Fitting a minibinder to a ribonuclease P protein

A surface that mixes positive charges with exposed nonpolar groups poses an awkward chemical problem, because a binder that covers the greasy parts also displaces water from the charged ones. The site considered here, on the ribonuclease P protein component from unclassified Bacteroidota, was of this kind, with arginines and lysines lying among and around the nonpolar side chains of its strands.

Target sequence: MLLTFKKLEHLKSRKSINLLITEGNAFVVFPIKTRWIIVSEAQEVSVKCAFSVPKRKFKKAVDRNYIKRIMREAYRLNKENLLTLFNNKDQKLHLLLTFIGDEMLNYKEIESKIILTLQRLIKLNEKNINSNSDTVS

Starting binder, a helical miniprotein of 71 residues: GIEFLERIIEMGERLIKRLGEMVDRLEERLGGKDPKLFARLESIINRRIKPTDLIVEAAEEMKEELEAQLQ

This is the structural model for those sequences.
């Protein structure tokens, strides 16, 4: 199985990110804060995801890039069940995953939290399939 | 000023962390035993996380603007 995080899966649009921050749903599996929103069927992939590490908490760019890289890797390796939930649906998903912890964590620690985050996203959305008003953009 | 905004951000992030931990504890206790109750409690808590996060994001933006003016 090819587990990639392709360019099309990156959430890059400034408009889409702003909408996610202002209107999106929120939950936390500490230290991972998640913003998510269901959008119309205007994208080629089921899910687009962005990653953020606030400069306020980590002054060194190398530290922020490390955390962002391992979050992205953990997402890449564990995203399949979430993508499957939205496959062949009119509804698509936008995600922003933000690290809000105060300490550097290793890959295993972040991966465990990313796995829980993705499981929670699945549970939150499996009941709302196909007609929830929260999903129309 | 900047110190006030930092306090708002810290308080908001602490509340967000606590609310997330509350969901985690409820999932451990109720997730398999009463998933309907867990889902209702989770929804209530998540509705508290979102407005708190909006306050934190706004305070961070205001702080960044003030810091830029001081440089």
């Amino acid at each position: 199985m090819l587990l990639t995080f392709k360019k099309l899966e990156h959430l890059k649009s400034r408009k889409s990110i702003n909408l996610l921050i202002t209107e999106g749903n929120a939950f936390v599996v500490f230290p991972i804060k998640t913003r998510w929103i269901i959008v119309s069927e205007a994208q080629e992939v089921s899910v687009k995801c962005a990653f953020s590490v606030p400069k306020r908490k980590f002054k060194k760019a190398v530290d922020r890039n490390y955390i962002k890289r391992i979050m992205r890797e953990a997402y890449r390796l564990n995203k399949e069940n979430l993508l499957t939930l939205f496959n062949n649906k009119d509804q698509k998903l936008h995600l922003l995953l933000t690290f809000i912890g105060d300490e550097m964590l290793n890959y295993k620690e972040i991966e465990s939290k990313i796995i829980l985050t993705l499981q929670r996203l699945i549970k939150l959305n499996e009941k709302n399939i196909n007609s929830n008003s929260d999903t129309v953009s | 000023g900047i110190e006030f905004l930092e306090r708002i951000i810290e308080m908001g992030e602490r509340l967000i962390k606590r609310l997330g931990e509350m969901v985690d504890r409820l999932e451990e206790r109720l997730g398999g035993k009463d998933p309907k109750l867990f889902a209702r409690l989770e929804s209530i808590i998540n509705r508290r996380i979102k407005p708190t996060d909006l306050i934190v994001e706004a305070a961070e933006e205001m702080k960044e603007e003030l810091e830029a003016q001081l440089q």

All structures and changes in binding described here came from computation, and none from experiment. Target residues are always identified as such, and all others belong to the binder.

In the first helix of the starting binder, Ile9, Ile16 and Lys17 rested against the target's Arg56, Val28 and Phe30, respectively. In the second, Asn46 and Ile49 lay over a target strand. Acidic side chains from both helices met the target's basic residues. This binder served as the working design, on which each new design was built and against which it was judged, until a better one replaced it.

The first design combined Asn46Leu, Lys50Tyr and Glu60Tyr, and it was predicted to bind far worse. Asn46 had touched the target's Phe27, Lys50 had hydrogen-bonded to the target backbone at Glu23 and Gly24, and Glu60 had formed a salt bridge with the target's Arg56. The variant could not be placed reliably on the target, so lost polar contacts were only a plausible cause.

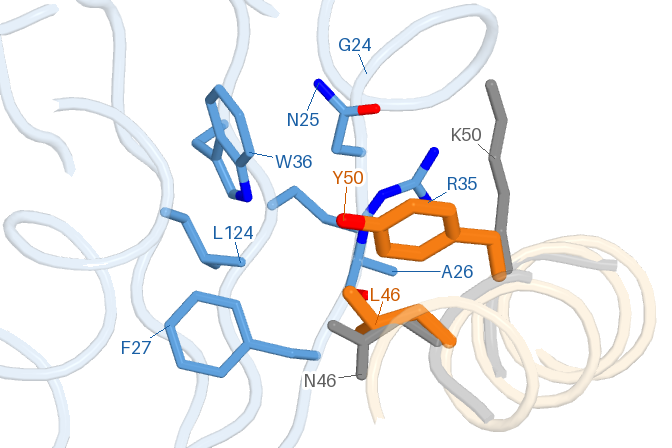
Lys50Tyr and Asn46Leu are overlaid on the earlier pose near the target's Gly24 and Phe27, with old side chains gray, new ones orange and target residues blue. Dashes in these pictures mark polar contacts in a single prediction; a bond that most other predictions lack is treated as absent in the text.

With Glu42Leu and Leu54Glu, predicted binding was much weaker. Glu42 had paired with the target's Arg120, while Leu54 had only grazed the target's Ile21, Thr22 and Arg35. No dependable model of the complex emerged. Removing the salt bridge or placing a charge beside a nonpolar residue could each have been costly.

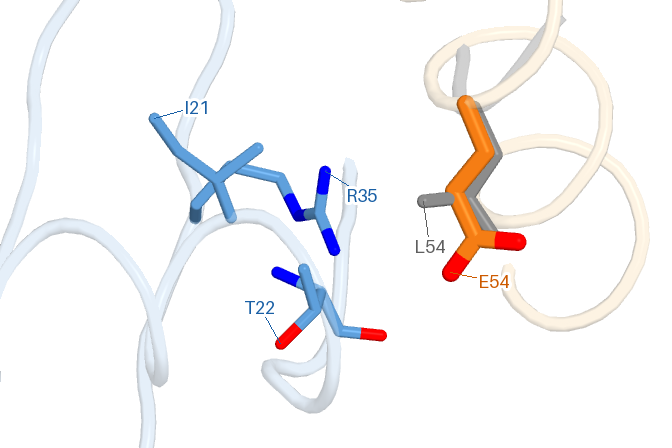
Leu54Glu is superimposed on the earlier pose beside the target's Ile21, Thr22 and Arg35.

Ile16Phe, Leu54Phe and Glu60Arg together gave a far lower predicted affinity, and the binding arrangement was uncertain. Rigid rings replaced aliphatic side chains, including the one against the target's Val28. Position 60, formerly attracted to the target's Arg56, now carried the same charge as its partner, which suggested repulsion as well as possible crowding.

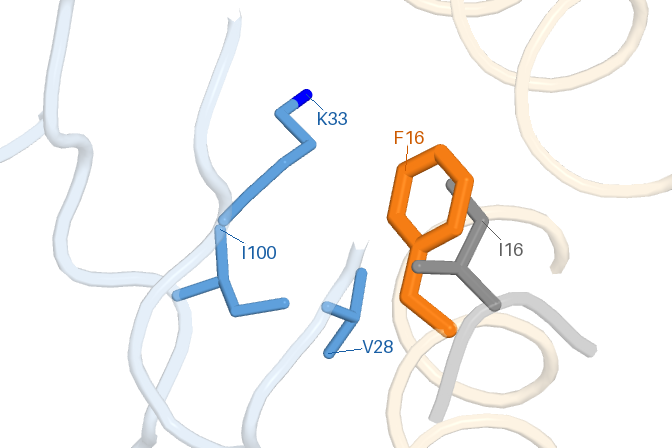
Ile16Phe is shown with the target's Val28, Lys33 and Ile100.

A design carrying Lys17Trp, Val23Glu and Glu60Gln was predicted to bind much worse. Lys17 had lain against the target's Phe30, Val23 had skimmed the target's Arg120, and neutral glutamine could not keep the salt bridge at position 60. With no trustworthy structure for the variant, the contacts could not show which swap mattered.

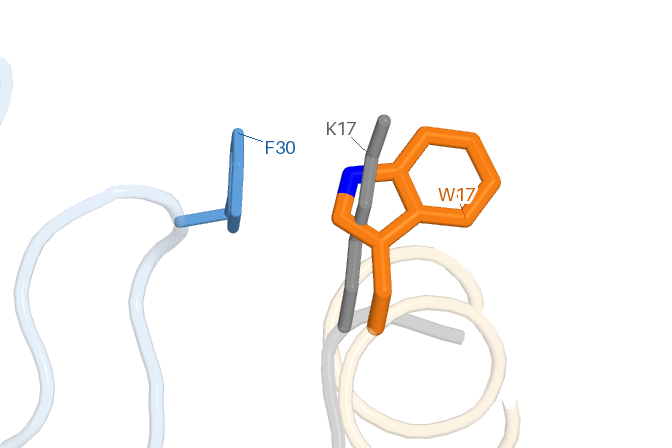
Lys17Trp is overlaid on the earlier pose next to the target's Phe30.

The single swap Ile16Ala weakened predicted binding. Isoleucine had reached from the first helix to the target's Val28, and alanine offered only a methyl group in its place. The new contacts were unresolved, but the result suggested that this position needed enough side chain to reach the target.

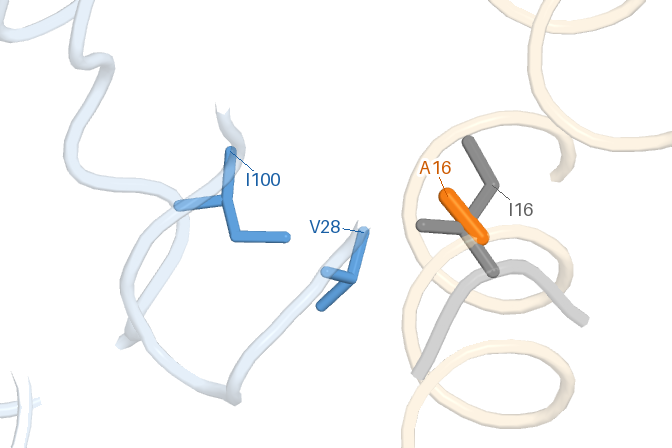
Ile16Ala appears with the target's Val28 and Ile100.

Asp24Lys with Glu57Gln lowered predicted affinity sharply. Asp24 had paired with the target's Arg120, while Glu57 had leaned on the target's Ile21 and bridged to its Lys33. The variant had no well-defined placement. Reversing one charge and erasing another probably made the binder a poorer match for this basic surface.

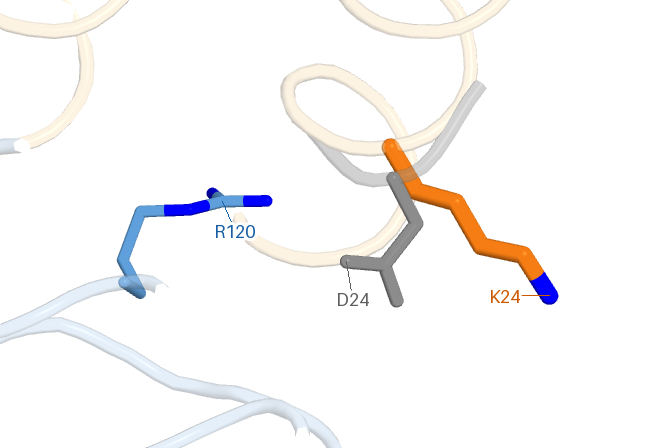
Asp24Lys is drawn beside the target's Arg120.

Asp53Tyr, on its own, was predicted to bind far worse. From the second helix, Asp53 had nestled against the target's Lys33 and formed salt bridges with that lysine and the target's Arg35. Where the tyrosine would sit remained unclear, but a bulky neutral ring seemed a poor substitute for a compact carboxylate among positive groups.

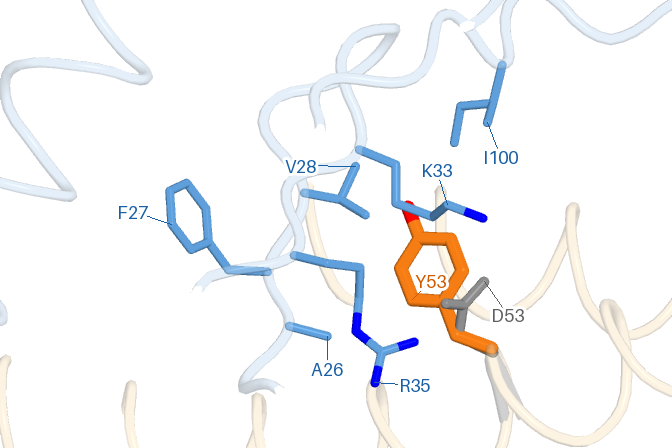
Asp53Tyr is laid onto the earlier pose among the target's Val28, Lys33 and Arg35.

For Glu13Asp, Asp53Gly and Glu57Gln, predicted binding was much weaker, with no reliable complex to inspect. The acid that had reached the target's Arg56 and Lys57 was shortened, and those facing its Lys33 and Arg35 were removed. Glycine may also have loosened the second helix, although these effects could not be separated.

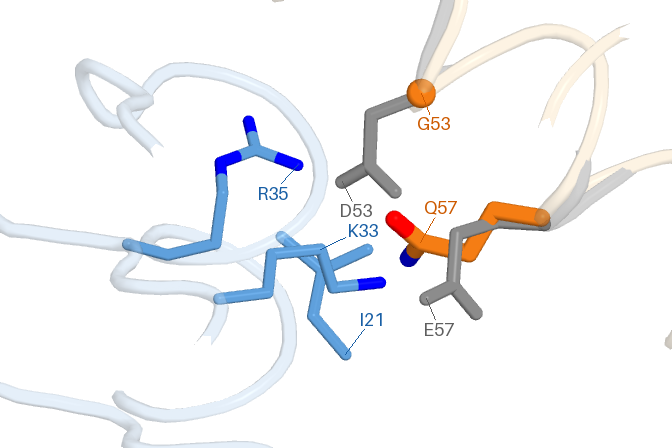
Glu57Gln and Asp53Gly are superimposed on the earlier pose near the target's Ile21, Lys33 and Arg35.

Glu13Gln alone brought a large fall in predicted affinity. Glutamine kept nearly the size and shape of glutamate while dropping its charge. Although the variant's position on the target was uncertain, this comparison pointed to the salt bridges with the target's Arg56 and Lys57 as important.

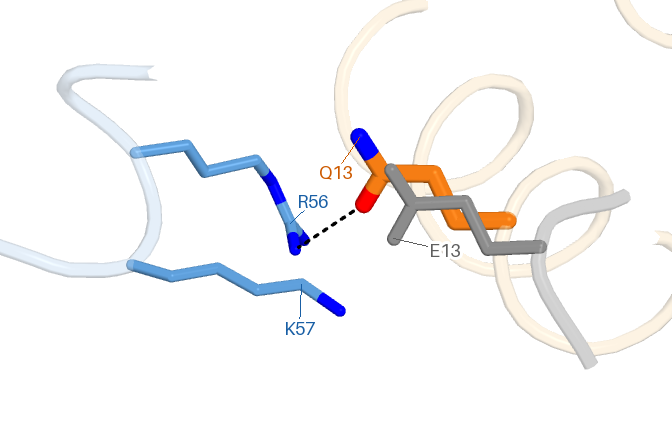
Glu13Gln is shown with the target's Arg56 and Lys57.

At the same position, Glu13Ile was predicted to bind worse. Isoleucine pressed against the target's Arg56, but the glutamate's salt bridges were gone, and Ile9 and Glu60 also lost their contacts with that arginine. Elsewhere, Glu57 gained a salt bridge to the target's Arg35. The new contacts apparently made up for only part of what was lost.

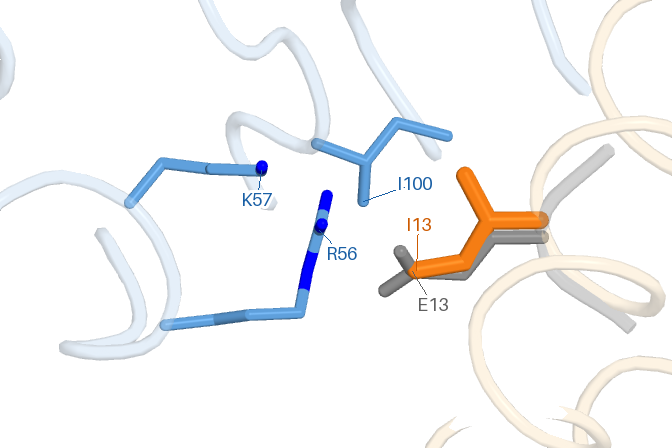
Glu13Ile appears among the target's Arg56, Lys57 and Ile100.

Pairing Asp53Glu with Glu60Arg made predicted binding far weaker and left the docking in doubt. The first swap lengthened the acid facing the target's Lys33 and Arg35, and the second reversed the charge facing its Arg56. Repulsion was a reasonable suspect, so the design did not establish whether position 53 could accept glutamate.

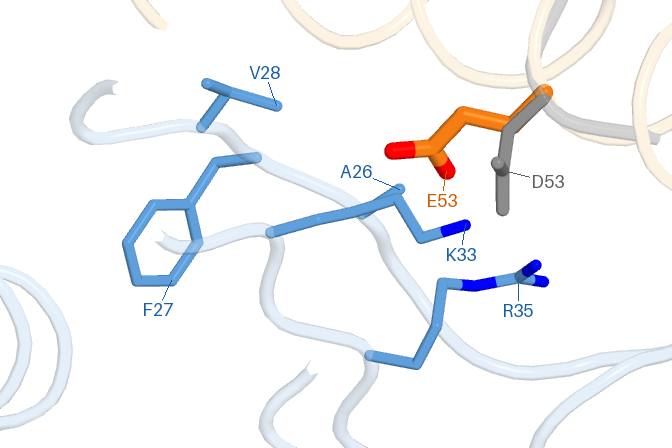
Asp53Glu is overlaid on the earlier pose with the target's Val28, Lys33 and Arg35.

With Ile16Met, the binder was predicted to bind far better. Where isoleucine had contacted the target's Val28, methionine lay against the target's Lys33. A lysine has a hydrocarbon stem beneath its charged tip, and the longer, unbranched methionine was probably able to bend into contact with it. That reading also fitted alanine being too short and phenylalanine perhaps too rigid, though the ring was never tried alone. This became the working design.

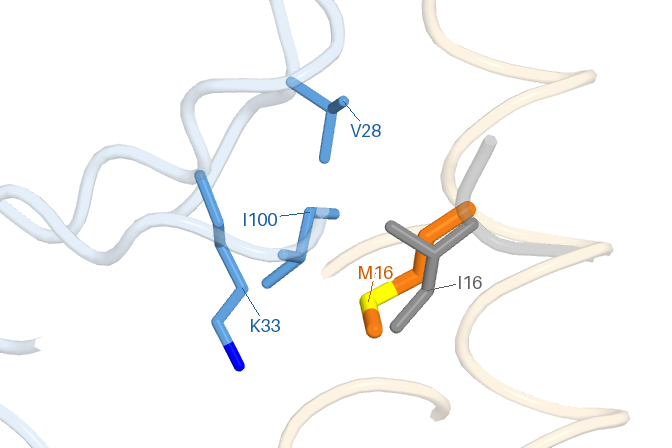
Ile16Met is drawn with the target's Val28, Lys33 and Ile100.

Adding Leu54Phe and Glu60Ile to it lowered predicted affinity. Phenylalanine, like the leucine before it, made only glancing contact near the target's Ile21. Ile60 touched the target's Arg56 but could not form a salt bridge, and Lys50 lost its hydrogen bond to the target backbone at Gly24. The added nonpolar bulk seemingly did not repay these polar losses, and neither swap was kept.

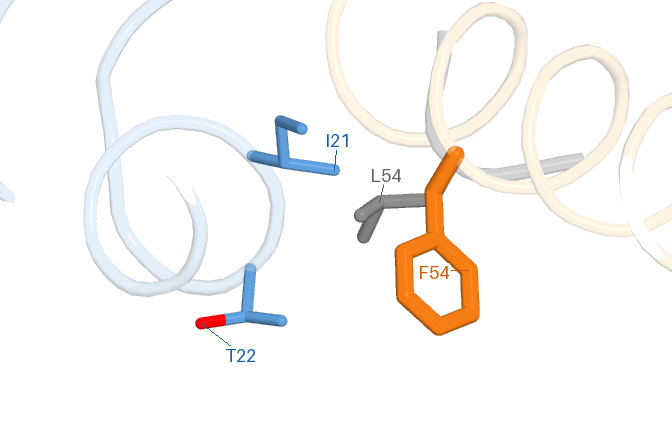
Leu54Phe is shown beside the target's Ile21 and Thr22.

The design with Glu13Ile, Lys17Ile and Ile49Lys had much weaker predicted binding and no convincing fit to the target. It gave up the salt bridge from position 13 to the target's Arg56, shortened the side chain on the target's Phe30, and put a charge where Ile49 had covered the target's Ala26 and Phe27. Any of these could have contributed.

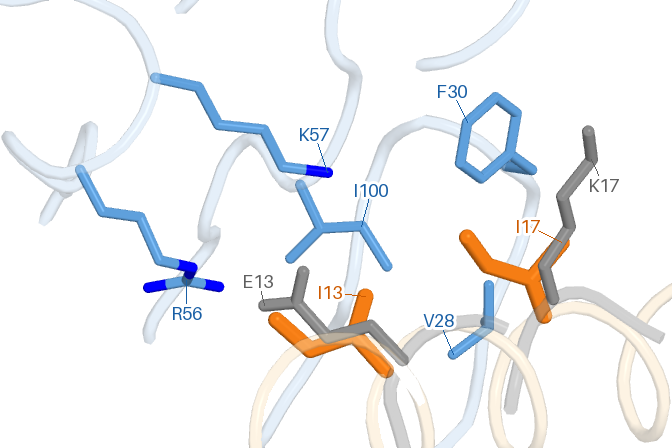
Glu13Ile and Lys17Ile are laid onto the earlier pose near the target's Phe30, Arg56 and Lys57.

Asp24Glu and Glu57His together raised predicted affinity. Asp24 had formed a salt bridge with the target's Arg120, whereas Glu24 only brushed that residue and the target's Val28, Val29 and Phe30. His57 stayed against the target's Ile21 but lacked the salt bridge that Glu57 had by then been making with the target's Arg35. The contacts did not explain the gain. Both swaps joined Met16 in the working design.

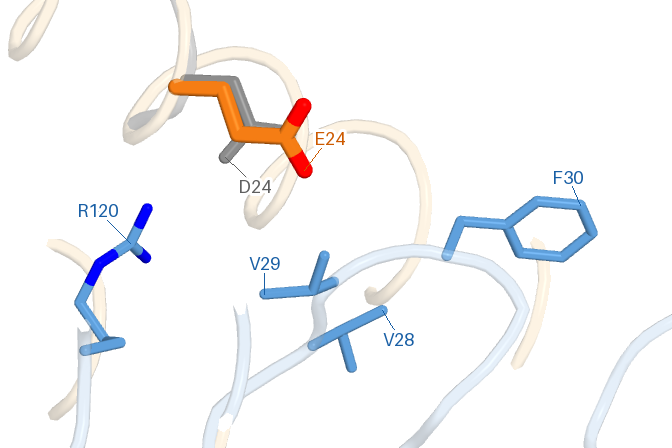
Asp24Glu appears with the target's Val28, Val29, Phe30 and Arg120.

With Lys17Arg, Ser43Ala and Pro51Ala, predicted binding was stronger. Arg17 kept the contact with the target's Phe30, and its flat, charged end may have suited the aromatic ring. Positions 43 and 51 had no lasting contact with the target before or after, but alanine favors a helix more than serine and far more than proline, so the second helix may have been steadied. Lys50 also gained a hydrogen bond to the target backbone at Thr22. No swap could be credited alone, and all three were carried forward.

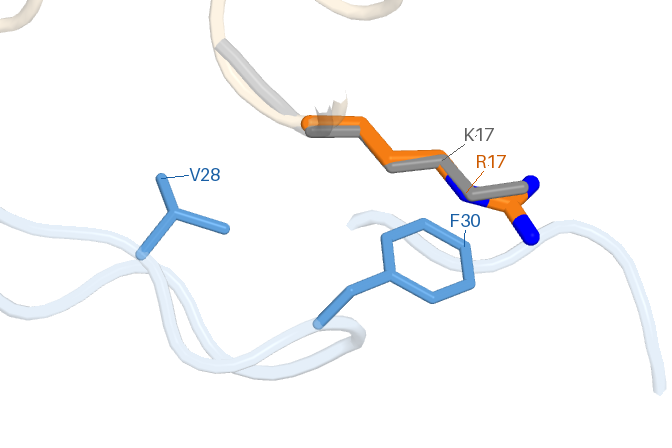
Lys17Arg is drawn beside the target's Val28 and Phe30.

Ile49Arg was predicted to bind much worse than this working design. Isoleucine had covered the target's Ala26 and Phe27, and the arginine variant could not be positioned with any certainty. A positive charge probably suited neither that nonpolar patch nor its basic surroundings, in keeping with the earlier design containing Lys49.

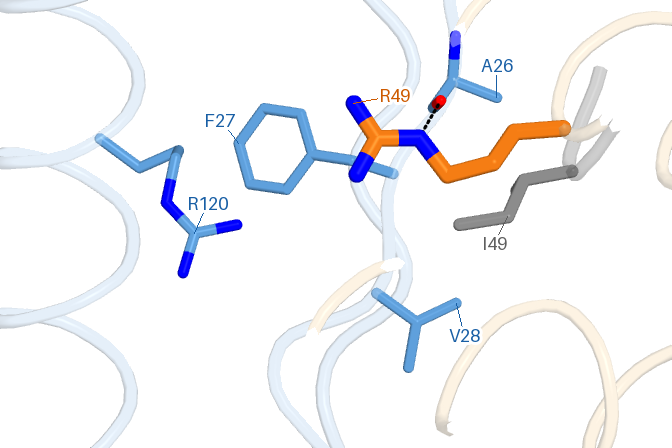
Ile49Arg is shown with the target's Ala26, Phe27, Val28 and Arg120.

Gly20Phe, Glu27Trp and Asn46Tyr gave a far lower predicted affinity, with the geometry of the complex unresolved. Gly20 had lightly touched the target's Val28, and Asn46 by now only skirted the target's Ala26, Phe27 and Leu124. Such light contact need not have meant room for a ring. Tryptophan also removed the acid that had paired with the target's Arg120 and Lys123.

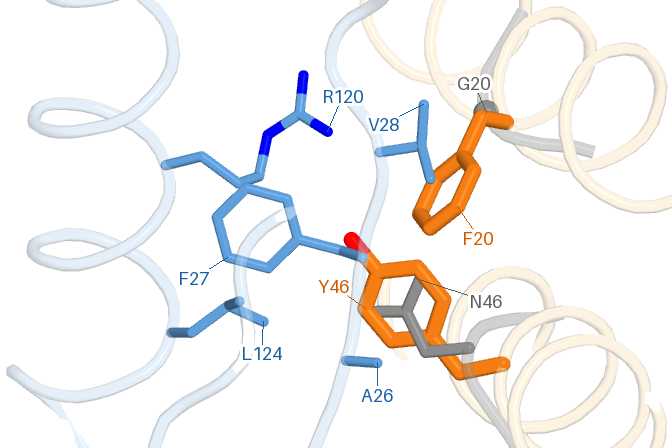
Asn46Tyr and Gly20Phe are superimposed on the earlier pose near the target's Phe27, Val28 and Leu124.

The best design overall carried Ile16Met, Lys17Arg, Asp24Glu, Ser43Ala, Pro51Ala and Glu57His. It was predicted to bind far better than the starting binder, and its interface was modelled with confidence.

Final sequence: GIEFLERIIEMGERLMRRLGEMVERLEERLGGKDPKLFARLEAIINRRIKATDLIVHAAEEMKEELEAQLQ

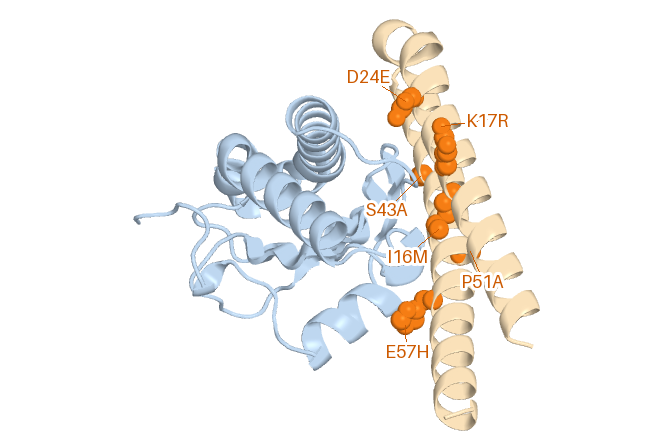
The whole final complex is shown with the target pale blue, the binder pale orange and the side chains that differ from the start as orange spheres.

Taken together, the predictions favored a binder that combined nonpolar cover for the target's strands with well-placed acids. The clearest preferences, each backed by a single swap, were flexible methionine at position 16 against the target's Lys33, nonpolar isoleucine at 49 over its Ala26 and Phe27, glutamate at 13 for its Arg56 and Lys57, and aspartate at 53 for its Lys33 and Arg35.

Combined swaps gave less direct support for Glu27 and Glu42 near the target's Arg120, Glu60 near its Arg56, Arg17 on its Phe30, His57 on its Ile21, and Lys50 as a hydrogen-bond donor to its backbone, along with alanines at 43 and 51. Not every salt bridge was needed, since those from positions 24 and 57 were given up as predicted affinity rose. The predictions argued against neutralizing or reversing the other interface acids, trimming position 16 to alanine, placing a positive charge at 49, or adding aromatic bulk at the positions tried.